# Mutating a nanobody against a Pseudomonas carboxymuconolactone decarboxylase family protein

The starting design was a nanobody that met this target with both its CDR loops and its framework. Structures and binding changes alike were computed from modeled interfaces, not measured.

Target: MSDVLDGRSIRTAVMGERFVERAMSSANEFTLPLQEFINDHAWGSVWLREGIPLKLRSLVTVAVLTALKSPKELSGHVRGALNNGCTPEEIREVILHCAVYAGVPASAEGFRVANAVIEEATSEPVCS

Starting nanobody: QVQLQESGGGLVQAGGSLRLSCAASGSTISNSITTWYRQAPGKQREWVATMLPNGRTAYASSVEGRFTLSRDNAKNTVYLQMNSLKPEDTAVYYCNLQYRLGQYWGQGTQVTVSS

Modelled complex:
Amino acid sequence: MSDVLDGRSIRTAVMGERFVERAMSSANEFTLPLQEFINDHAWGSVWLREGIPLKLRSLVTVAVLTALKSPKELSGHVRGALNNGCTPEEIREVILHCAVYAGVPASAEGFRVANAVIEEATSEPVCS
Amino acid sequence: QVQLQESGGGLVQAGGSLRLSCAASGSTISNSITTWYRQAPGKQREWVATMLPNGRTAYASSVEGRFTLSRDNAKNTVYLQMNSLKPEDTAVYYCNLQYRLGQYWGQGTQVTVSS
């Protein structure tokens, strides 16, 4: 309960203001409960736990979304991983690892998605 | 190799201000995630604020608008400016640094806010 605003705050910091604004502004009466659940529980209950570093949480998330073949969500979380200080090399190794356990087609799609995000991110200025 | 030194805690009257510092060695603060946690006696440790490597910040709702993160890359230090302090802010404040795949903790600094 006390973590509702905290969850949205950390989600915004990790995933980006544009990402969260798009998700919230696209929500309607039917879809809004999912966005509230994501803010409150994914971010407010799990992501804020100190059991593993945020960086590792991002890498785990990239692996899961690669295996599930969820390219839209993967794209956002590759950007979130970069924001958390994951390197392109770390992201590459995680997606490559998925080829072994989730199959080459899932890994190949993961590579296409991640490469596009990484190329976009390296062409944009990053505030220090 | 990575070490953190926290400083800036102390006793302050309600409504006052303190600035906490988390100075790092063996890492590059601009490539790190820095998080402040706090723990009051008998309570669970709670998240206070996080600064990502790209400079983005996030704050717990209980401190938003009163606490501000900043960093000085030349001094390899992150600061937590705490304004409008309340007795409820009394706790040991811990700096956590995530650098590469490692996680590192400071020893904590006591903040006591008297009414």

Numbering runs sequentially along each chain, and all mutations were in the binder. Its CDR2 lay against the target's Ser9, Ile10, Ala13, Asn83 and Asn84, while CDR3 reached target residues Pro53 to Lys55. Framework Arg45 formed a salt bridge with the target's Glu50.

## Phenylalanine in place of Ala58, tyrosine in place of Gln103

The modeling suggested that this pair loosened binding relative to the start. Ala58 had nestled against the target's Ser9 and Ile10, while Gln103 grazed its Glu50 and Pro53. A ring may have crowded the alanine's site, but no reliable pose emerged and neither mutation could be singled out.

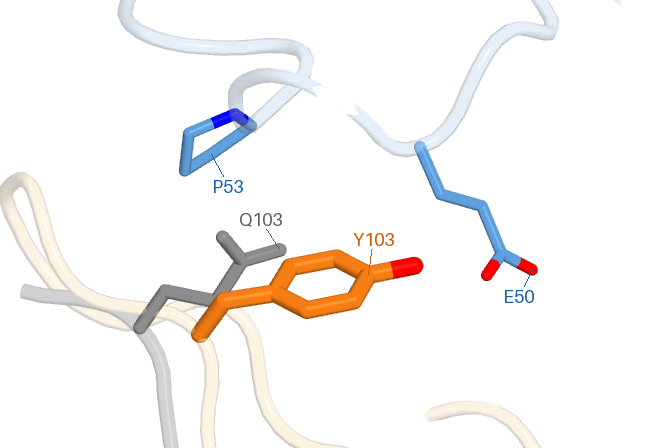
Tyrosine in place of Gln103 near target Glu50 and Pro53, with the old side chain gray, the new orange and target residues blue. These views use one predicted model apiece and draw its polar contacts as dashes; the text goes by what most predictions agree on, which may be fewer bonds.

## Alanine in place of Leu52

Put simply, this mutant was predicted to stick less tightly. Leu52 had rested on the target's Ala13 and Asn83. The new pose was uncertain, but a methyl group probably could not fill that space.

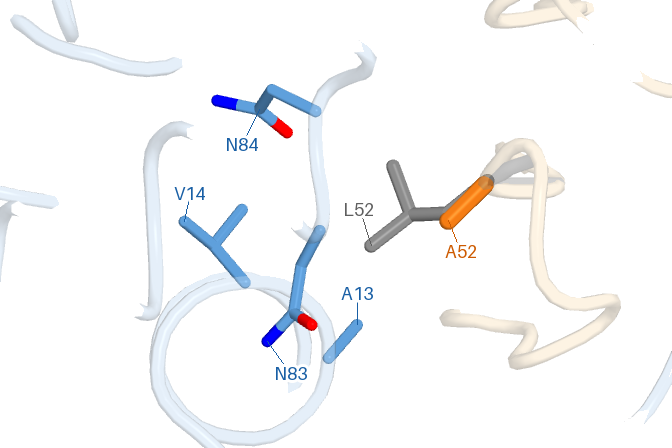
Alanine in place of Leu52, overlaid on the earlier pose, with target Ala13, Val14, Asn83 and Asn84.

## Phenylalanine in place of Gln103

Predicted binding improved greatly, making this mutant the running best. Where glutamine had only brushed the target, phenylalanine lay along its Glu50, Gly51, Ile52 and Pro53. A flat, nonpolar ring likely suited the exposed backbone and proline of this loop.

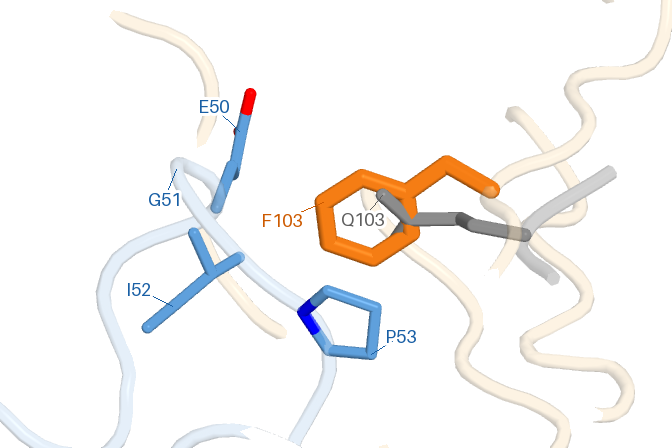
Phenylalanine in place of Gln103, with target Glu50 to Pro53.

## Histidine in place of Gln98

This mutation severely compromised predicted affinity. Gln98 had touched the target's Pro53 and Leu54 and hydrogen-bonded to the Leu54 backbone. No dependable pose resulted, but a rigid ring may have been unable to reproduce that bond.

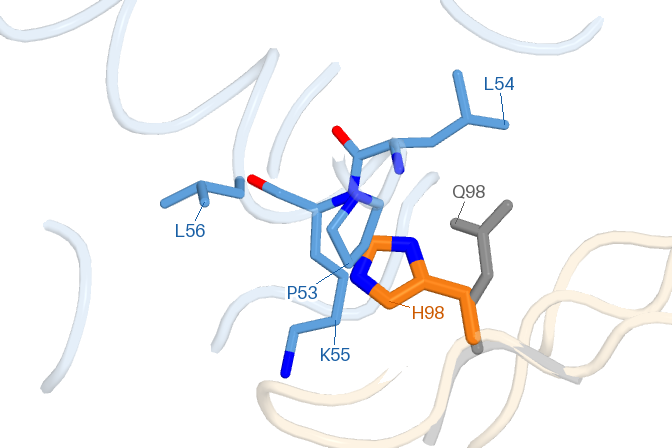
Histidine in place of Gln98, overlaid on the earlier pose, with target Pro53 to Leu56.

## Valine in place of Leu52

Modeled binding was impaired. In the running best, Leu52 sat against the target's Ala13 and Val14, whereas valine only skimmed Ala13, Asn83 and Asn84. Binder Pro53 and Asn54 gained contacts with target Gly85 and Asn83, respectively, but binder Trp47 lost target Ile10. Like alanine, valine seemed too short.

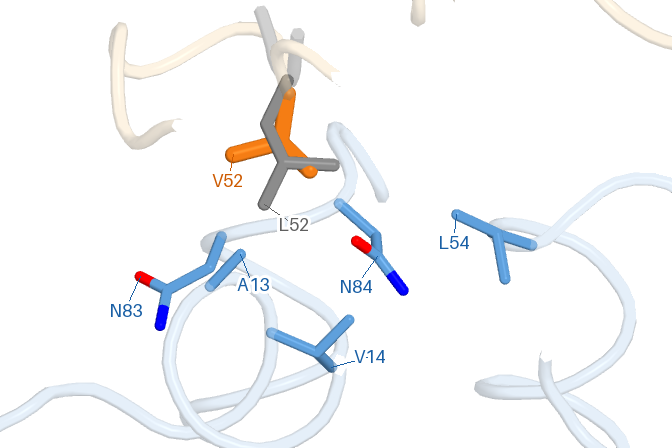
Valine in place of Leu52, with target Ala13, Val14, Leu54, Asn83 and Asn84.

## Aspartate in place of Phe103

This mutant fell far short of the running best in predicted binding and had no trustworthy pose. It plausibly suffered both from losing the ring's packing and from putting a negative charge near the target's Glu50.

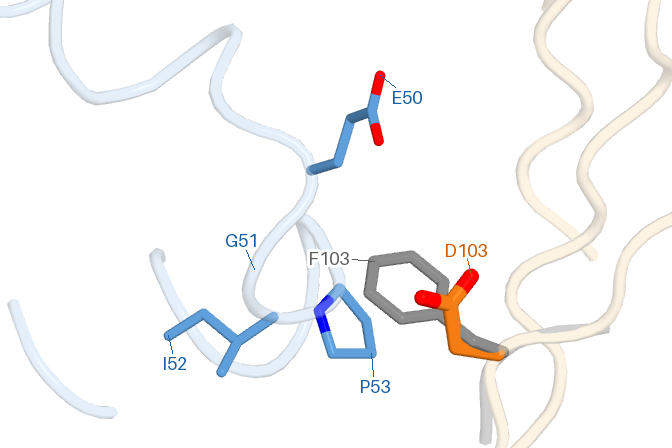
Aspartate in place of Phe103, overlaid on the earlier pose, with target Glu50 to Pro53.

## Glutamate in place of Phe103

The model suggested much looser binding, again without a settled pose. Glutamate reaches farther than aspartate, but presumably the same charge was an equally poor substitute for a ring on that loop.

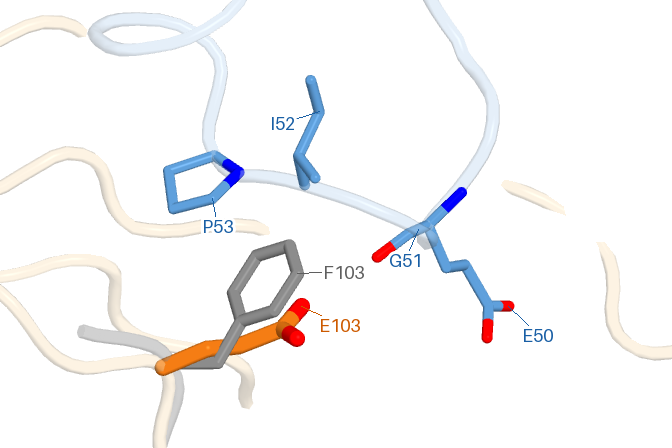
Glutamate in place of Phe103, overlaid on the earlier pose, with target Glu50 to Pro53.

## Asparagine in place of Leu52, leucine in place of Phe103

This binder was expected to stick far less tightly, and its placement was uncertain. It put a polar group where leucine had met the target's Ala13 and Val14, and it gave up the ring on the Glu50 loop. Either change could have been responsible.

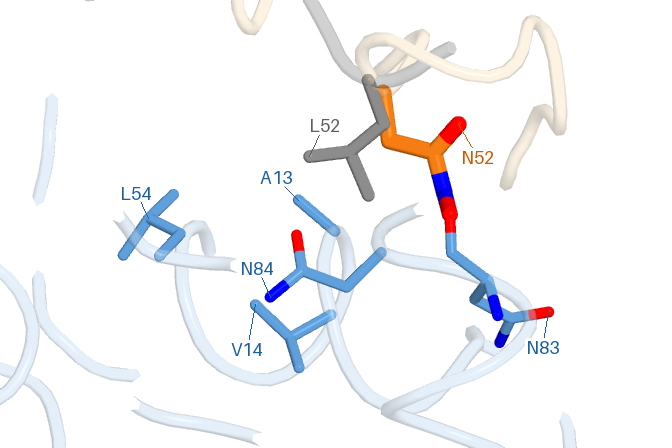
Asparagine in place of Leu52, with target Ala13, Val14, Leu54, Asn83 and Asn84.

## Asparagine in place of Arg56

The computed verdict was improved binding, and this became the running best. Asparagine kept arginine's packing and backbone hydrogen bond at the target's Ala13. Binder Asn54 gained a hydrogen bond to target Asn83, while binder Trp47 lost target Ile10. A compact amide may have done the same job with less flexibility to give up.

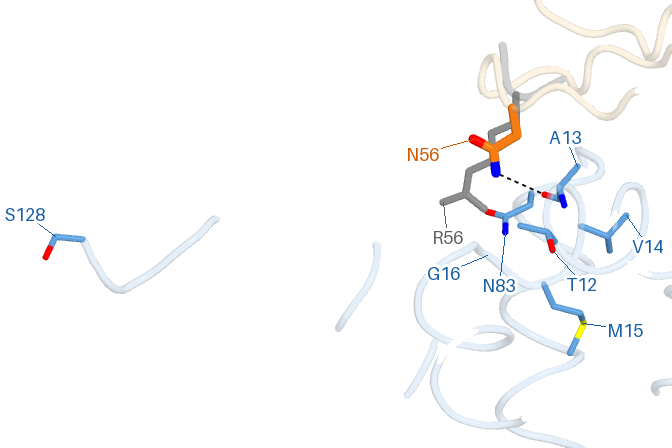
Asparagine in place of Arg56, with target Thr12 to Gly16, Asn83 and Ser128.

## Proline in place of Gly102

This mutation sharply cut predicted affinity. Glycine had brushed the target's Pro53, while proline made no lasting contact. Binder Leu101 picked up that target residue, but Phe103 lost the target's Gly51. Proline's restricted backbone probably reshaped CDR3 and shifted the ring.

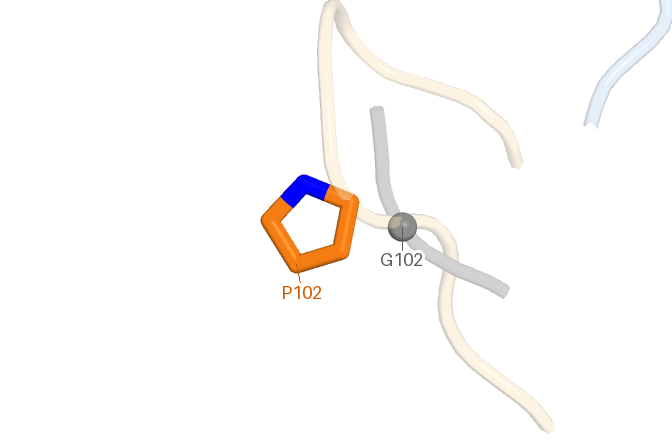
Proline in place of Gly102, with no target residue close enough to draw.

## Valine in place of Arg100, valine in place of Phe103

Predicted binding was badly impaired, with no clear pose. Arg100 had only grazed the target's Lys55, whereas Phe103 had covered its Glu50 loop. Losing the ring was the likelier cause, though the mutations were not tested separately.

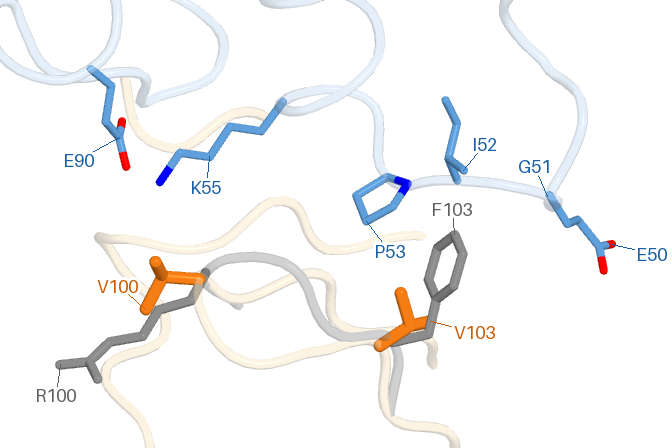
Valines in place of Phe103 and Arg100, overlaid on the earlier pose, with target Glu50 to Pro53, Lys55 and Glu90.

## Valine in place of Ile33, tyrosine in place of Leu101

This mutant outperformed the running best in modeled binding and replaced it. Tyrosine kept leucine's contact with the target's Leu56 and added a hydrogen bond to its Glu90. Valine held the target's Leu54 but let go of Asn84, and binder Trp105 lost target Glu50. The new bond may have helped, but the credit belonged to the pair.

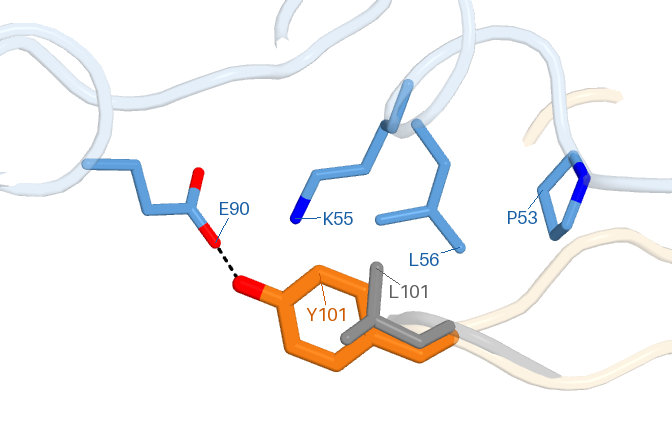
Tyrosine in place of Leu101, with target Pro53, Lys55, Leu56 and Glu90.

## Methionine in place of Asn54, glycine in place of Asn56

The modeled complex pointed to looser binding. Methionine still touched the target's Asn83 but lost the hydrogen bond, while glycine lost the bond to its Ala13 backbone and hardly reached that residue. Removing these polar anchors likely hurt, in unknown proportions.

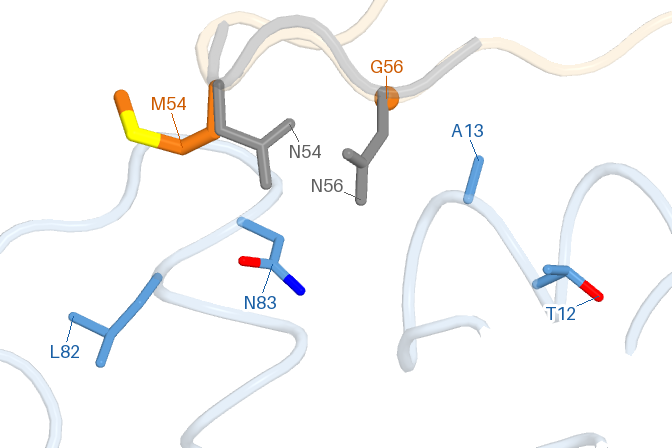
Methionine and glycine in place of Asn54 and Asn56, with target Thr12, Ala13, Leu82 and Asn83.

## Serine in place of Arg100

This binder was predicted to stick about as before, so the mutation was not kept. Arginine's glancing contact with the target's Lys55 disappeared, while binder Tyr101 gained packing on target Leu59 and Glu90. Position 100 apparently contributed little.

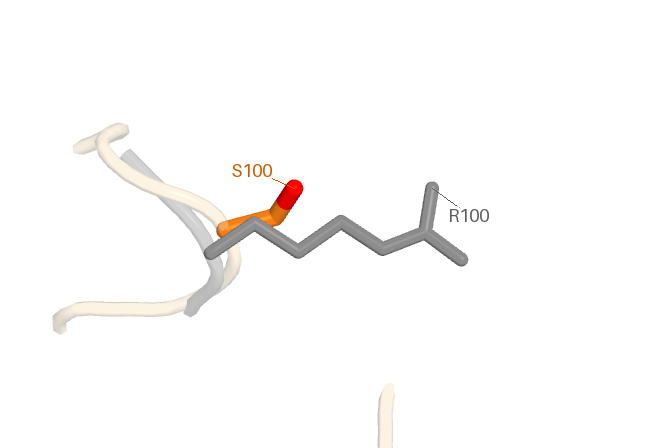
Serine in place of Arg100, with no target residue close enough to draw.

## Glycine in place of Asn54, leucine in place of Gln98

Predicted binding worsened greatly, and the pose was unresolved. Neither replacement could supply the original side chain's hydrogen bond, from Asn54 to the target's Asn83 or from Gln98 to its Leu54 backbone. Both losses may have mattered.

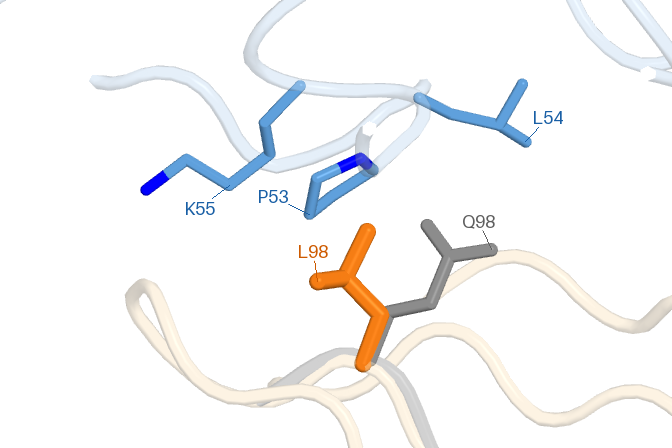
Leucine in place of Gln98, overlaid on the earlier pose, with target Pro53, Leu54 and Lys55.

## The final design and what this target wants

The best design carried Val33, Asn56, Tyr101 and Phe103. It had a confidently modeled interface and was predicted to bind far better than the start.

Final nanobody: QVQLQESGGGLVQAGGSLRLSCAASGSTISNSVTTWYRQAPGKQREWVATMLPNGNTAYASSVEGRFTLSRDNAKNTVYLQMNSLKPEDTAVYYCNLQYRYGFYWGQGTQVTVSS

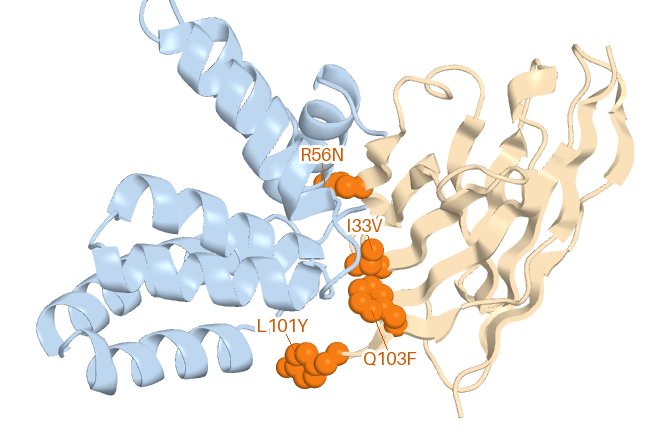
The final complex, with the target pale blue, the binder pale orange and side chains that differ from the start as orange spheres.

Above all, the predictions favored phenylalanine at binder position 103, lying along the target's Glu50 to Pro53. They also favored leucine at 52 against target Ala13 and Val14, glutamine at 98 bonding to the target's Leu54 backbone, and asparagines at 54 and 56 bonding to target Asn83 and the Ala13 backbone. Tyrosine at 101, reaching target Glu90, was favored together with valine at 33. The framework contacts, including Arg45's salt bridge, were never probed by mutation, and position 100 tolerated serine.

The predictions argued against acids at 103, shorter side chains at 52, histidine at 98 and proline at 102. Aliphatic residues at 103, a bulky ring at 58 and removal of the CDR2 amides also looked unfavorable, though that evidence came only from double mutants.